The binder in this design run covers a mostly helical surface on a DUF721 domain-containing protein from Schleiferiaceae. Hydrophobic side chains make up much of the patch, with a pair of serines in a loop and several charged residues alongside. All structures and binding outcomes here are computational estimates, and none has been measured.

The target: MKRKNELSLGEVLQLLKKKYGWGDKMMEVAAKNAWYRILGPVAQNHTINISYERQTLTIHLNSSVLREELWMYKEKLIKAINEEIGQEEIVVKNIVLL

The starting binder, a 92-residue minibinder: PEFTDEELELVVKVFEGPPSEVTDEDFRREISILRRMARSGVDRETRRRLRGALEELLRRQGITDPEEIRRRQEIAAAALKSQLRVFAEDSQ

A model of the two together, with the target as the first chain:
């Protein structure tokens, strides 16, 4: 019988986020997930690779049209990604589109 | 209507269609439609038509579970809202 004060893995992860803030891995996962959530299947189909380091999300796309359009809206894309992540801290400061 | 059935079908195709069937021209047309939607707003009837078009696309692909269709519709609606904010024009 589990005691009422035992925590699931998910509950432990939430407590760690609250206590220590987000580590680099959590920020990386959140930034990548936000990219895919905002663009949906479009991102899944046309993202060759995506990486995150030092608050910069680098995205290699296989569509010049998508790259050109997103470059024109880079600042709004950054804002949308951070809003999708929903943290008080800014997770993505810059986007590099290749 | 402000947006044709063909235009709404293109939007849902880009969103949930098979990835291999979405071309560069499909992207260009879809982004153009999103810019128009951002300018004019997307009224309740257009949102209903989008939801219906997505259901039709999913059913043609063999996805008929009402719970899965609803889940896909919710994901698409959230993504549309996000994309409209990205493509809204700043300059007048």
């Amino acid at each position: 019988m589990k005691r009422k004060n035992e925590l699931s893995l998910g509950e432990v992860l939430q407590l760690l986020k609250k206590k220590y803030g987000w580590g680099d891995k959590m920020m990386e996962v959140a930034a990548k997930n936000a990219w895919y959530r905002i663009l949906g299947p479009v991102a899944q189909n046309h993202t060759i690779n995506i990486s995150y380091e030092r608050q910069t999300l680098t995205i290699h796309l296989n569509s010049s049209v998508l790259r050109e359009e997103l470059w024109m809206y880079k600042e709004k894309l950054i804002k949308a990604i951070n809003e999708e992540i929903g943290q008080e801290e800014i997770v993505v400061k810059n986007i590099v589109l290749l | 209507p402000e947006f044709t059935d063909e235009e709404l079908e293109l939007v849902v195709k880009v969103f949930e269609g098979p990835p291999s069937e979405v071309t560069d021209e499909d992207f260009r047309r879809e982004i153009s439609i999103l810019r128009r939607m951002a300018r004019s707003g997307v009224d309740r009837e257009t949102r209903r038509r989008l939801r219906g078009a997505l259901e039709e696309l999913l059913r043609r692909q063999g996805i008929t579970d009402p719970e899965e269709i609803r889940r896909r519709q919710e994901i698409a609606a959230a993504a549309l809202k996000s994309q409209l904010r990205v493509f809204a024009e700043d300059s007048q």

Each round mutates the best binder so far, called the reference, and is compared with it. Mutated positions always belong to the binder.

## Round 1: P19->G and Q83->M

The binder's loop residue P19 rests against target N45, and Q83 in helix 4 lies on target L39. With glycine and methionine in their places, predicted affinity falls, and the starting design remains the reference.

The variant has no reliable docked position. Glycine may loosen a loop that proline held rigid, but the two mutations cannot be judged separately.

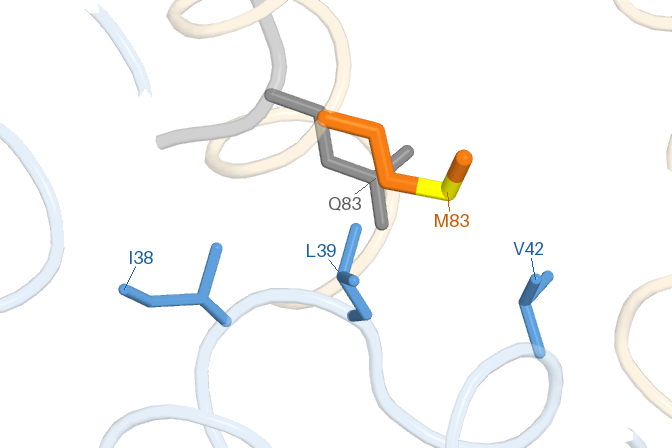
Q83->M near target I38, L39 and V42, with the old side chain in gray, the new one in orange and target residues in blue. Only one of the repeated predictions is pictured each time, with dashes for its possible hydrogen bonds; the text counts only contacts that most of the models share.

## Round 2: R28->E

R28, in the binder's helix 2, packs against target V65. Changing it to glutamate weakens the modelled interaction, so arginine stays.

The placement of the binder becomes uncertain. Glutamate offers less hydrocarbon to lay over a valine, and its negative charge may be unwelcome near target E69.

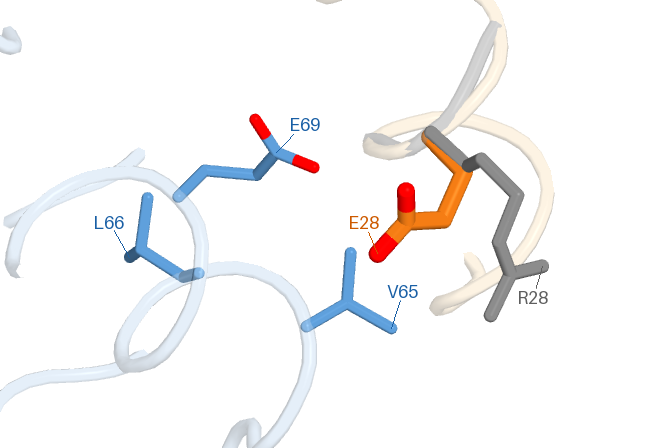
R28->E overlaid on the earlier pose, with target V65, L66 and E69.

## Round 3: V86->W

Binder V86 sits in helix 4 and makes a hydrophobic contact with target L77. The tryptophan variant is inferior by the score and is dropped.

No dependable complex emerges. Tryptophan is hydrophobic too, so its much greater bulk is the likelier problem.

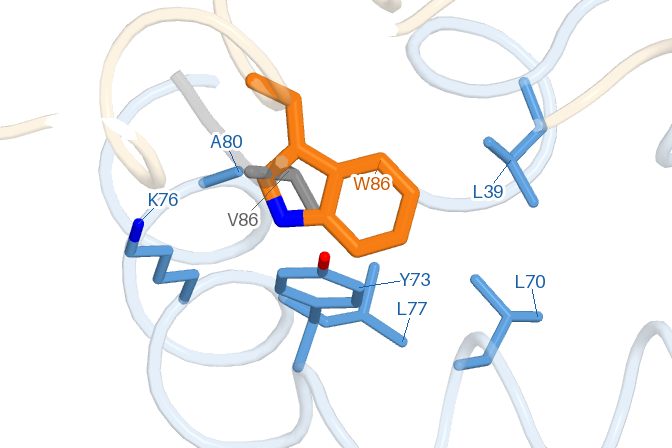
V86->W among target L39, L70, Y73, K76, L77 and A80.

## Round 4: V86->Y

Tyrosine now replaces the same valine against target L77. Predicted affinity drops, and V86 is retained.

Again the docking is uncertain. Both aromatic substitutions lose as single mutations, which suggests a space suited to a compact side chain.

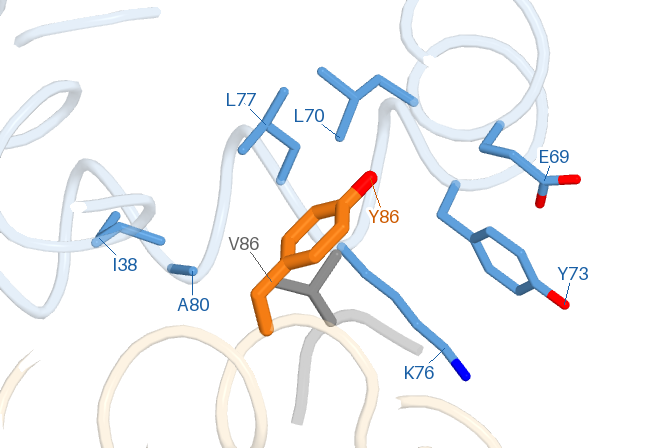
V86->Y with target I38, E69, L70, Y73, K76, L77 and A80.

## Round 5: D24->E and R35->K

Both positions are in helix 2. D24 hydrogen-bonds to target S63 and touches V65, while R35 forms a salt bridge with target E69 and both packs against and hydrogen-bonds to Y73. The modelled interaction gets stronger, and this variant becomes the reference.

E24 keeps aspartate's contacts, adds packing on target S63 and reaches the backbone of V65 with a hydrogen bond. K35 retains the salt bridge and the packing but gives up the hydrogen bond to Y73. Glutamate's extra reach is a plausible source of the gain, though neither mutation is tested alone.

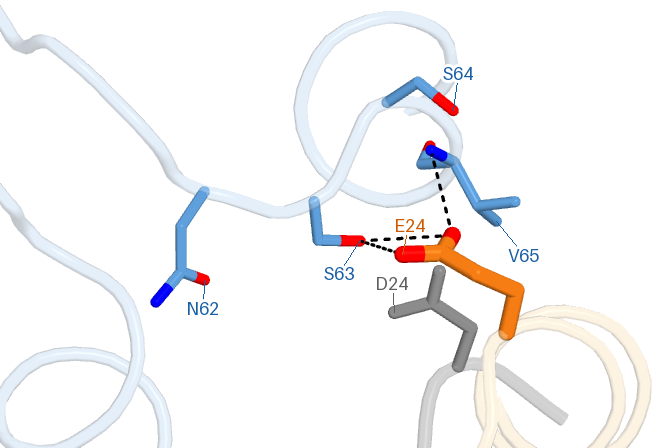
D24->E beside target N62, S63, S64 and V65.

## Round 6: E16->D and I31->V

E16 in helix 1 only grazes target P41, and I31 in helix 2 packs against target E69. Each mutation removes one carbon. The result is inferior by the score, and neither is kept.

The model cannot place this binder with confidence. Shorter side chains may fall short of their partners, but either could be responsible.

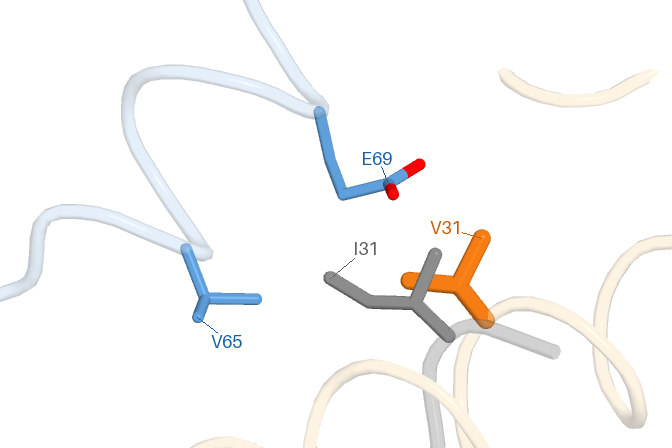
I31->V near target V65 and E69.

## Round 7: I31->V and S82->A

The shortening of I31, which lies on target E69, is now paired with removal of the hydroxyl from S82, a helix 4 residue against target I38. Predicted affinity falls sharply, leaving the reference unchanged.

There is no trustworthy structure to inspect. Alanine would ordinarily suit both a helix and an isoleucine neighbour, so suspicion leans toward V31 without settling on it.

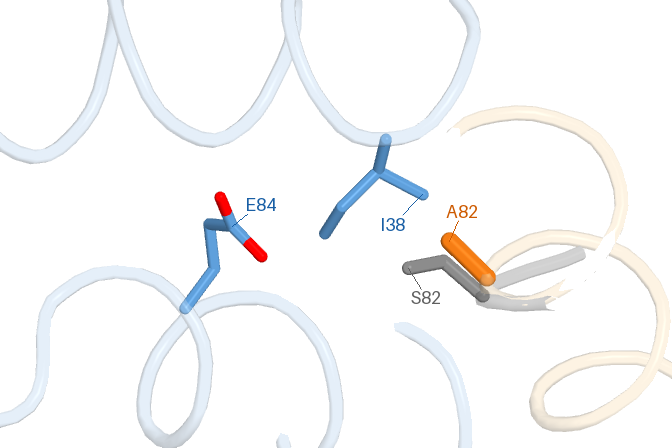
S82->A superimposed on the earlier pose, with target I38 and E84.

## Round 8: G17->M and K35->F

Binder G17 is a loop residue with no lasting target contact, whereas K35 pairs with target E69 and leans on Y73. The modelled interaction becomes much weaker, and both mutations are discarded.

The binding mode is unresolved. Phenylalanine cannot make a salt bridge, which may matter given that arginine and lysine both do. Replacing a loop glycine could also strain the backbone.

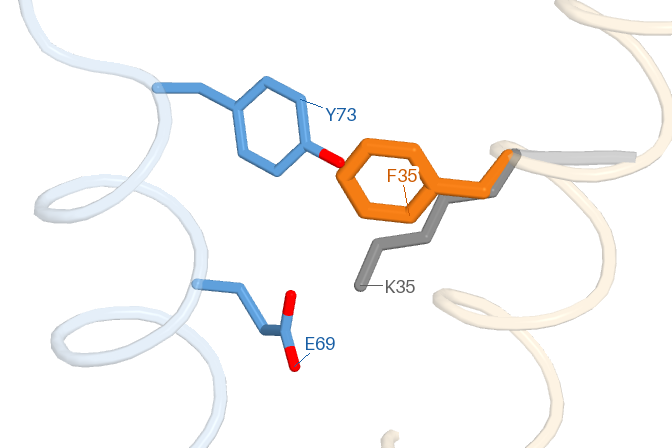
K35->F laid over the earlier pose, beside target E69 and Y73.

## Round 9: F15->V and E89->Q

F15 in helix 1 covers target G40 and P41, and the loop residue E89 brushes target K76. Predicted affinity is about the same, so the reference stands.

V15 only skims its partners, and Q89 still brushes K76. Elsewhere, binder P19 gains packing on target P41 and Q44, and binder F27 on target L70. Meanwhile E24 loses its hydrogen bond to the target's V65 backbone, and both I31's packing and K35's salt bridge with target E69 disappear. These gains and losses may roughly cancel.

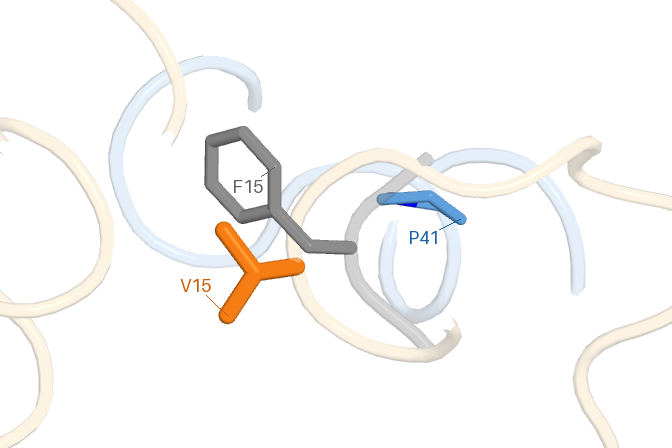
F15->V near target P41, with the old binder overlaid on the new pose.

## Round 10: I31->V and S91->Y

Valine again replaces I31 against target E69, this time with tyrosine at S91, a tail position that makes no steady contact. The variant is far inferior by the score and is set aside.

Its docking is unreliable. I31->V has now lost with three different partners, suggesting that isoleucine's extra carbon matters, although the mutation is never isolated.

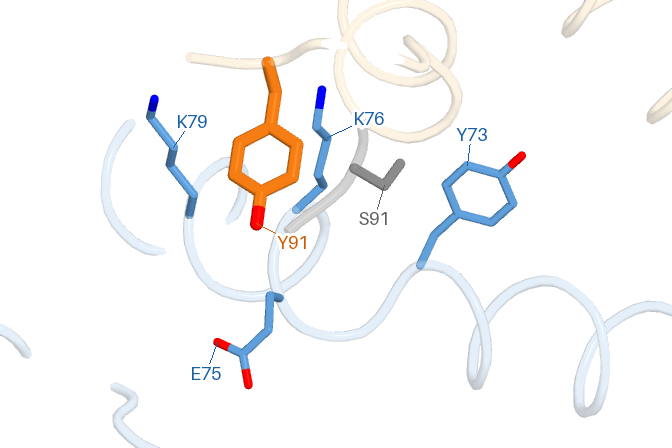
S91->Y overlaid on the earlier pose, near target Y73, E75, K76 and K79.

## Round 11: F27->Y

F27 in helix 2 nestles among target V42, H46, S63 and V65. Adding a hydroxyl to its ring lowers predicted affinity, so phenylalanine remains.

No convincing arrangement is found. The ring's surroundings probably leave too little room for the hydroxyl, or offer it no good hydrogen-bond partner.

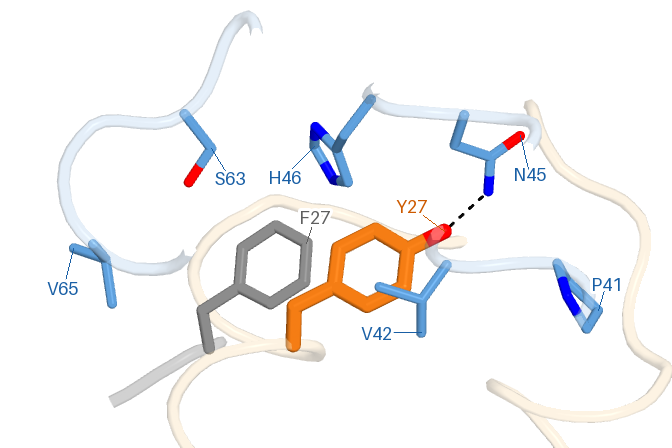
F27->Y among target P41, V42, N45, H46, S63 and V65.

## Round 12: F15->L and V86->Y

Leucine replaces the binder's F15 over target G40 and P41, and tyrosine replaces V86 against target L77. The modelled interaction weakens greatly, and the pair is rejected.

The complex is poorly defined. V86->Y already lost on its own, and the steeper drop here hints that leucine adds a cost.

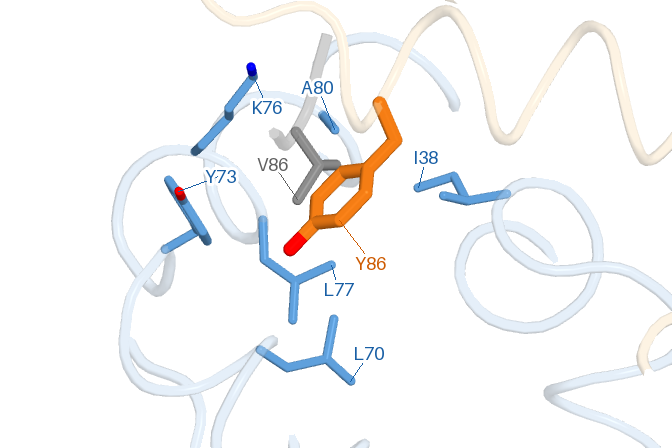
V86->Y surrounded by target I38, L70, Y73, K76, L77 and A80.

## Round 13: F15->L and Q83->V

F15 lies over target G40 and P41, and in the current reference Q83 hydrogen-bonds to the backbone of target I38 and L39. With leucine and valine, predicted affinity falls a long way, and the reference holds.

The binder again lacks a well-supported position. Valine is short and less suited to helices than glutamine, so it may fit poorly here. Leucine's share is unclear, especially since the variant with a still smaller residue at 15 broke even.

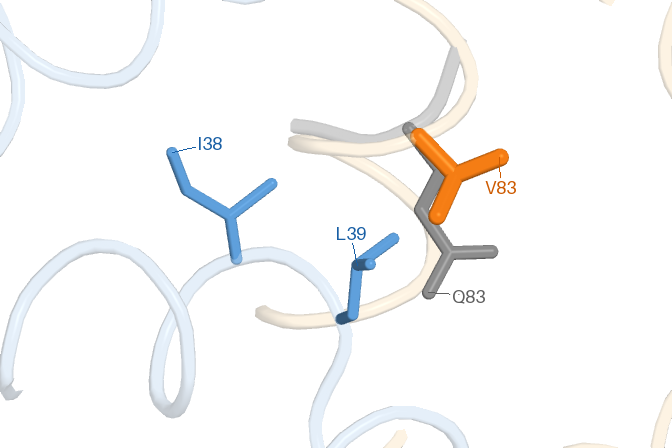
Q83->V superimposed on the earlier pose, with target I38 and L39.

## Round 14: A79->L, Q83->E and Q92->E

A79 in helix 4 lightly touches target R37, I38 and G40. Q83 bonds to the target backbone at I38 and L39, and the terminal Q92 has no regular contact. This combination is much inferior by the score and goes no further.

Without a reliable complex, the cause is open. Leucine could crowd the target, while glutamate at 83 would bring a negative charge up to backbone carbonyls and hydrophobic side chains.

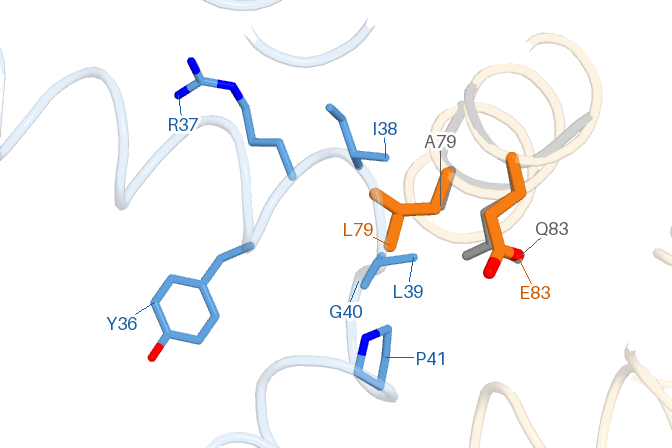
A79->L and Q83->E laid onto the earlier pose, beside target Y36 through P41.

## Round 15: F27->M and R28->P

Binder F27 contacts target V42, H46, S63 and V65, and its neighbour R28 also rests on V65. The modelled interaction gets far weaker, so both original residues stay.

The model settles on no clear binding mode. Proline lacks the backbone NH that a helix uses for hydrogen bonding and may distort helix 2. Methionine also gives up the flat ring at 27.

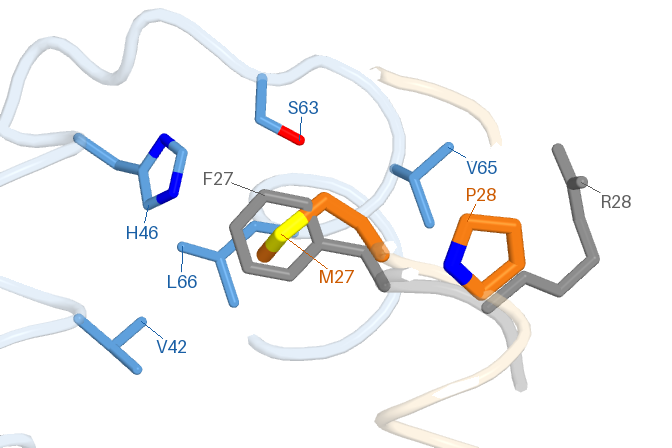
F27->M and R28->P with target V42, H46, S63, V65 and L66.

## Round 16: A53->L

A53 lies in the binder's helix 3 and has no persistent contact with the target. Predicted affinity rises with leucine, which is carried into the new reference.

L53 makes no steady contact either, so the interface does not explain the gain. Better packing within the binder is one possibility.

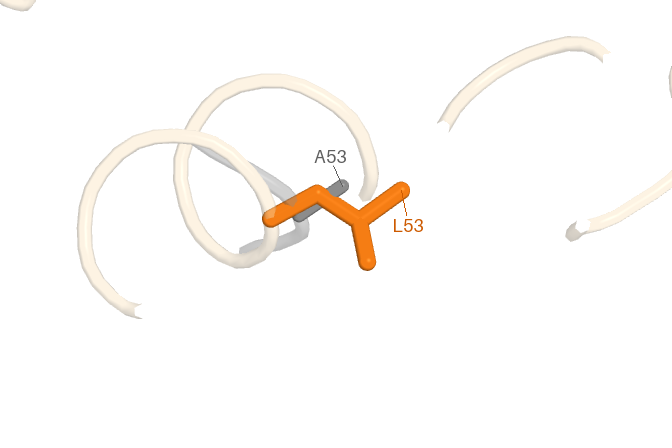
A53->L, with no target residue close enough to be drawn.

## Round 17: P19->A, E30->F and Q83->M

P19 rests on target N45, and E30 in helix 2 has no stable target contact. Q83 packs on target L39 and hydrogen-bonds to the backbone of I38 and L39. The variant is superior by the score, and all three mutations are adopted.

A19 still touches N45. M83 gives up the hydrogen bonds and packs on target L39 and V42, while F30 also meets V42. Binder F27 leaves that valine and F15 joins it, adding a backbone hydrogen bond to target N45. Binder V22 now contacts target H46.

A larger hydrophobic cluster around V42 may explain the gain, though no single mutation can claim it. Q83->M was also part of the losing variant in round 1, so its value may depend on the accompanying residues.

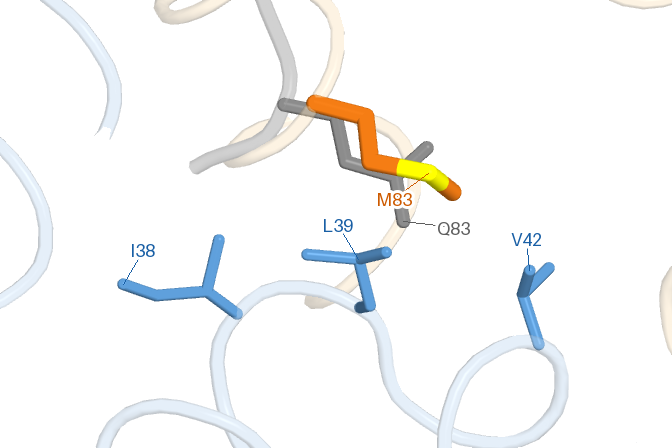
Q83->M beside target I38, L39 and V42.

## Round 18: L10->I and I75->V

L10 in helix 1 makes no consistent target contact, and I75 in helix 4 just reaches target P41. The modelled interaction strengthens, and both mutations enter the reference.

I10 stays out of contact, but V75 now packs on P41, and binder V14 gains a backbone hydrogen bond to target H46. The contacts of A19 with target N45 and F87 with target E69 are lost. A smaller residue making closer contact suggests that the helices settle differently, to which either mutation could contribute.

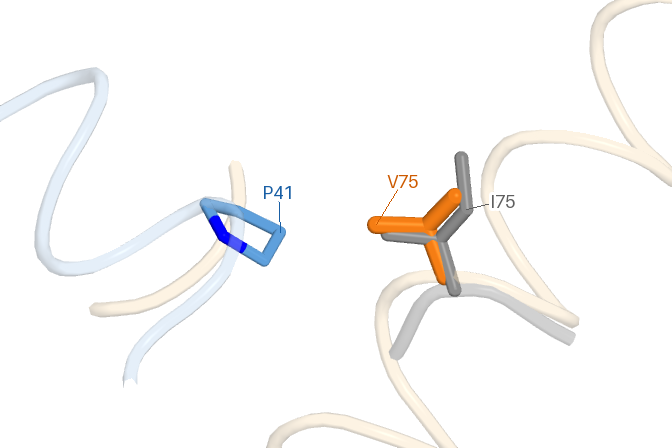
I75->V next to target P41.

## The resulting design

The round 18 variant is the best overall, far superior to the start by the score and with a confidently predicted interface. It carries L10->I, P19->A, D24->E, E30->F, R35->K, A53->L, I75->V and Q83->M.

Its sequence: PEFTDEELEIVVKVFEGPASEVTEEDFRRFISILKRMARSGVDRETRRRLRGLLEELLRRQGITDPEEIRRRQEVAAAALKSMLRVFAEDSQ

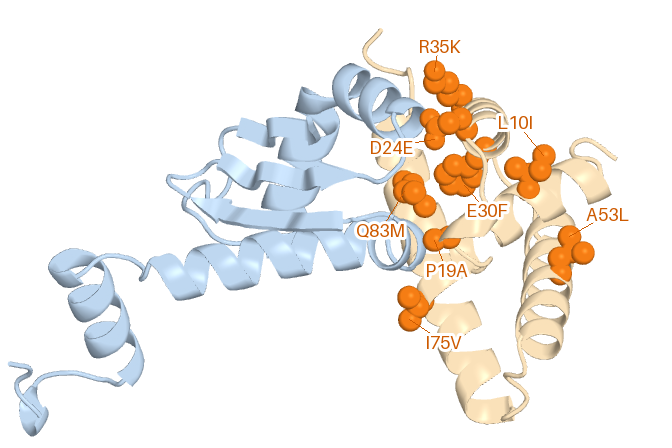
The final complex, with the target in pale blue, the binder in pale orange and side chains that differ from the start as orange spheres.

## What this target wants

The predictions favor hydrophobic cover over target L39, P41 and V42, supplied by binder F15, V75 and M83, with backbone hydrogen bonds from V14 and F15 to target H46 and N45.

Along helix 2, they favor glutamate at 24 for hydrogen bonds to target S63 through V65, phenylalanine at 27 against H46, S63, V65 and L66, and arginine at 28 over V65. Isoleucine at 31 and a positive side chain at 35 both meet target E69.

At the binder's far end, the preferred design has a compact V86 against target L77 and an aromatic F87 on L70 and Y73. Salt bridges join binder R85 to target E83 and binder D90 to target K76, although these two positions and F87 are never varied.

The clearest things to avoid, each computed to weaken binding on its own, are tyrosine at 27, glutamate at 28 and tryptophan or tyrosine at 86. On the less direct evidence of combined mutations, the predictions also disfavor leucine at 15, proline at 28, valine at 31, phenylalanine at 35, and valine or glutamate at 83.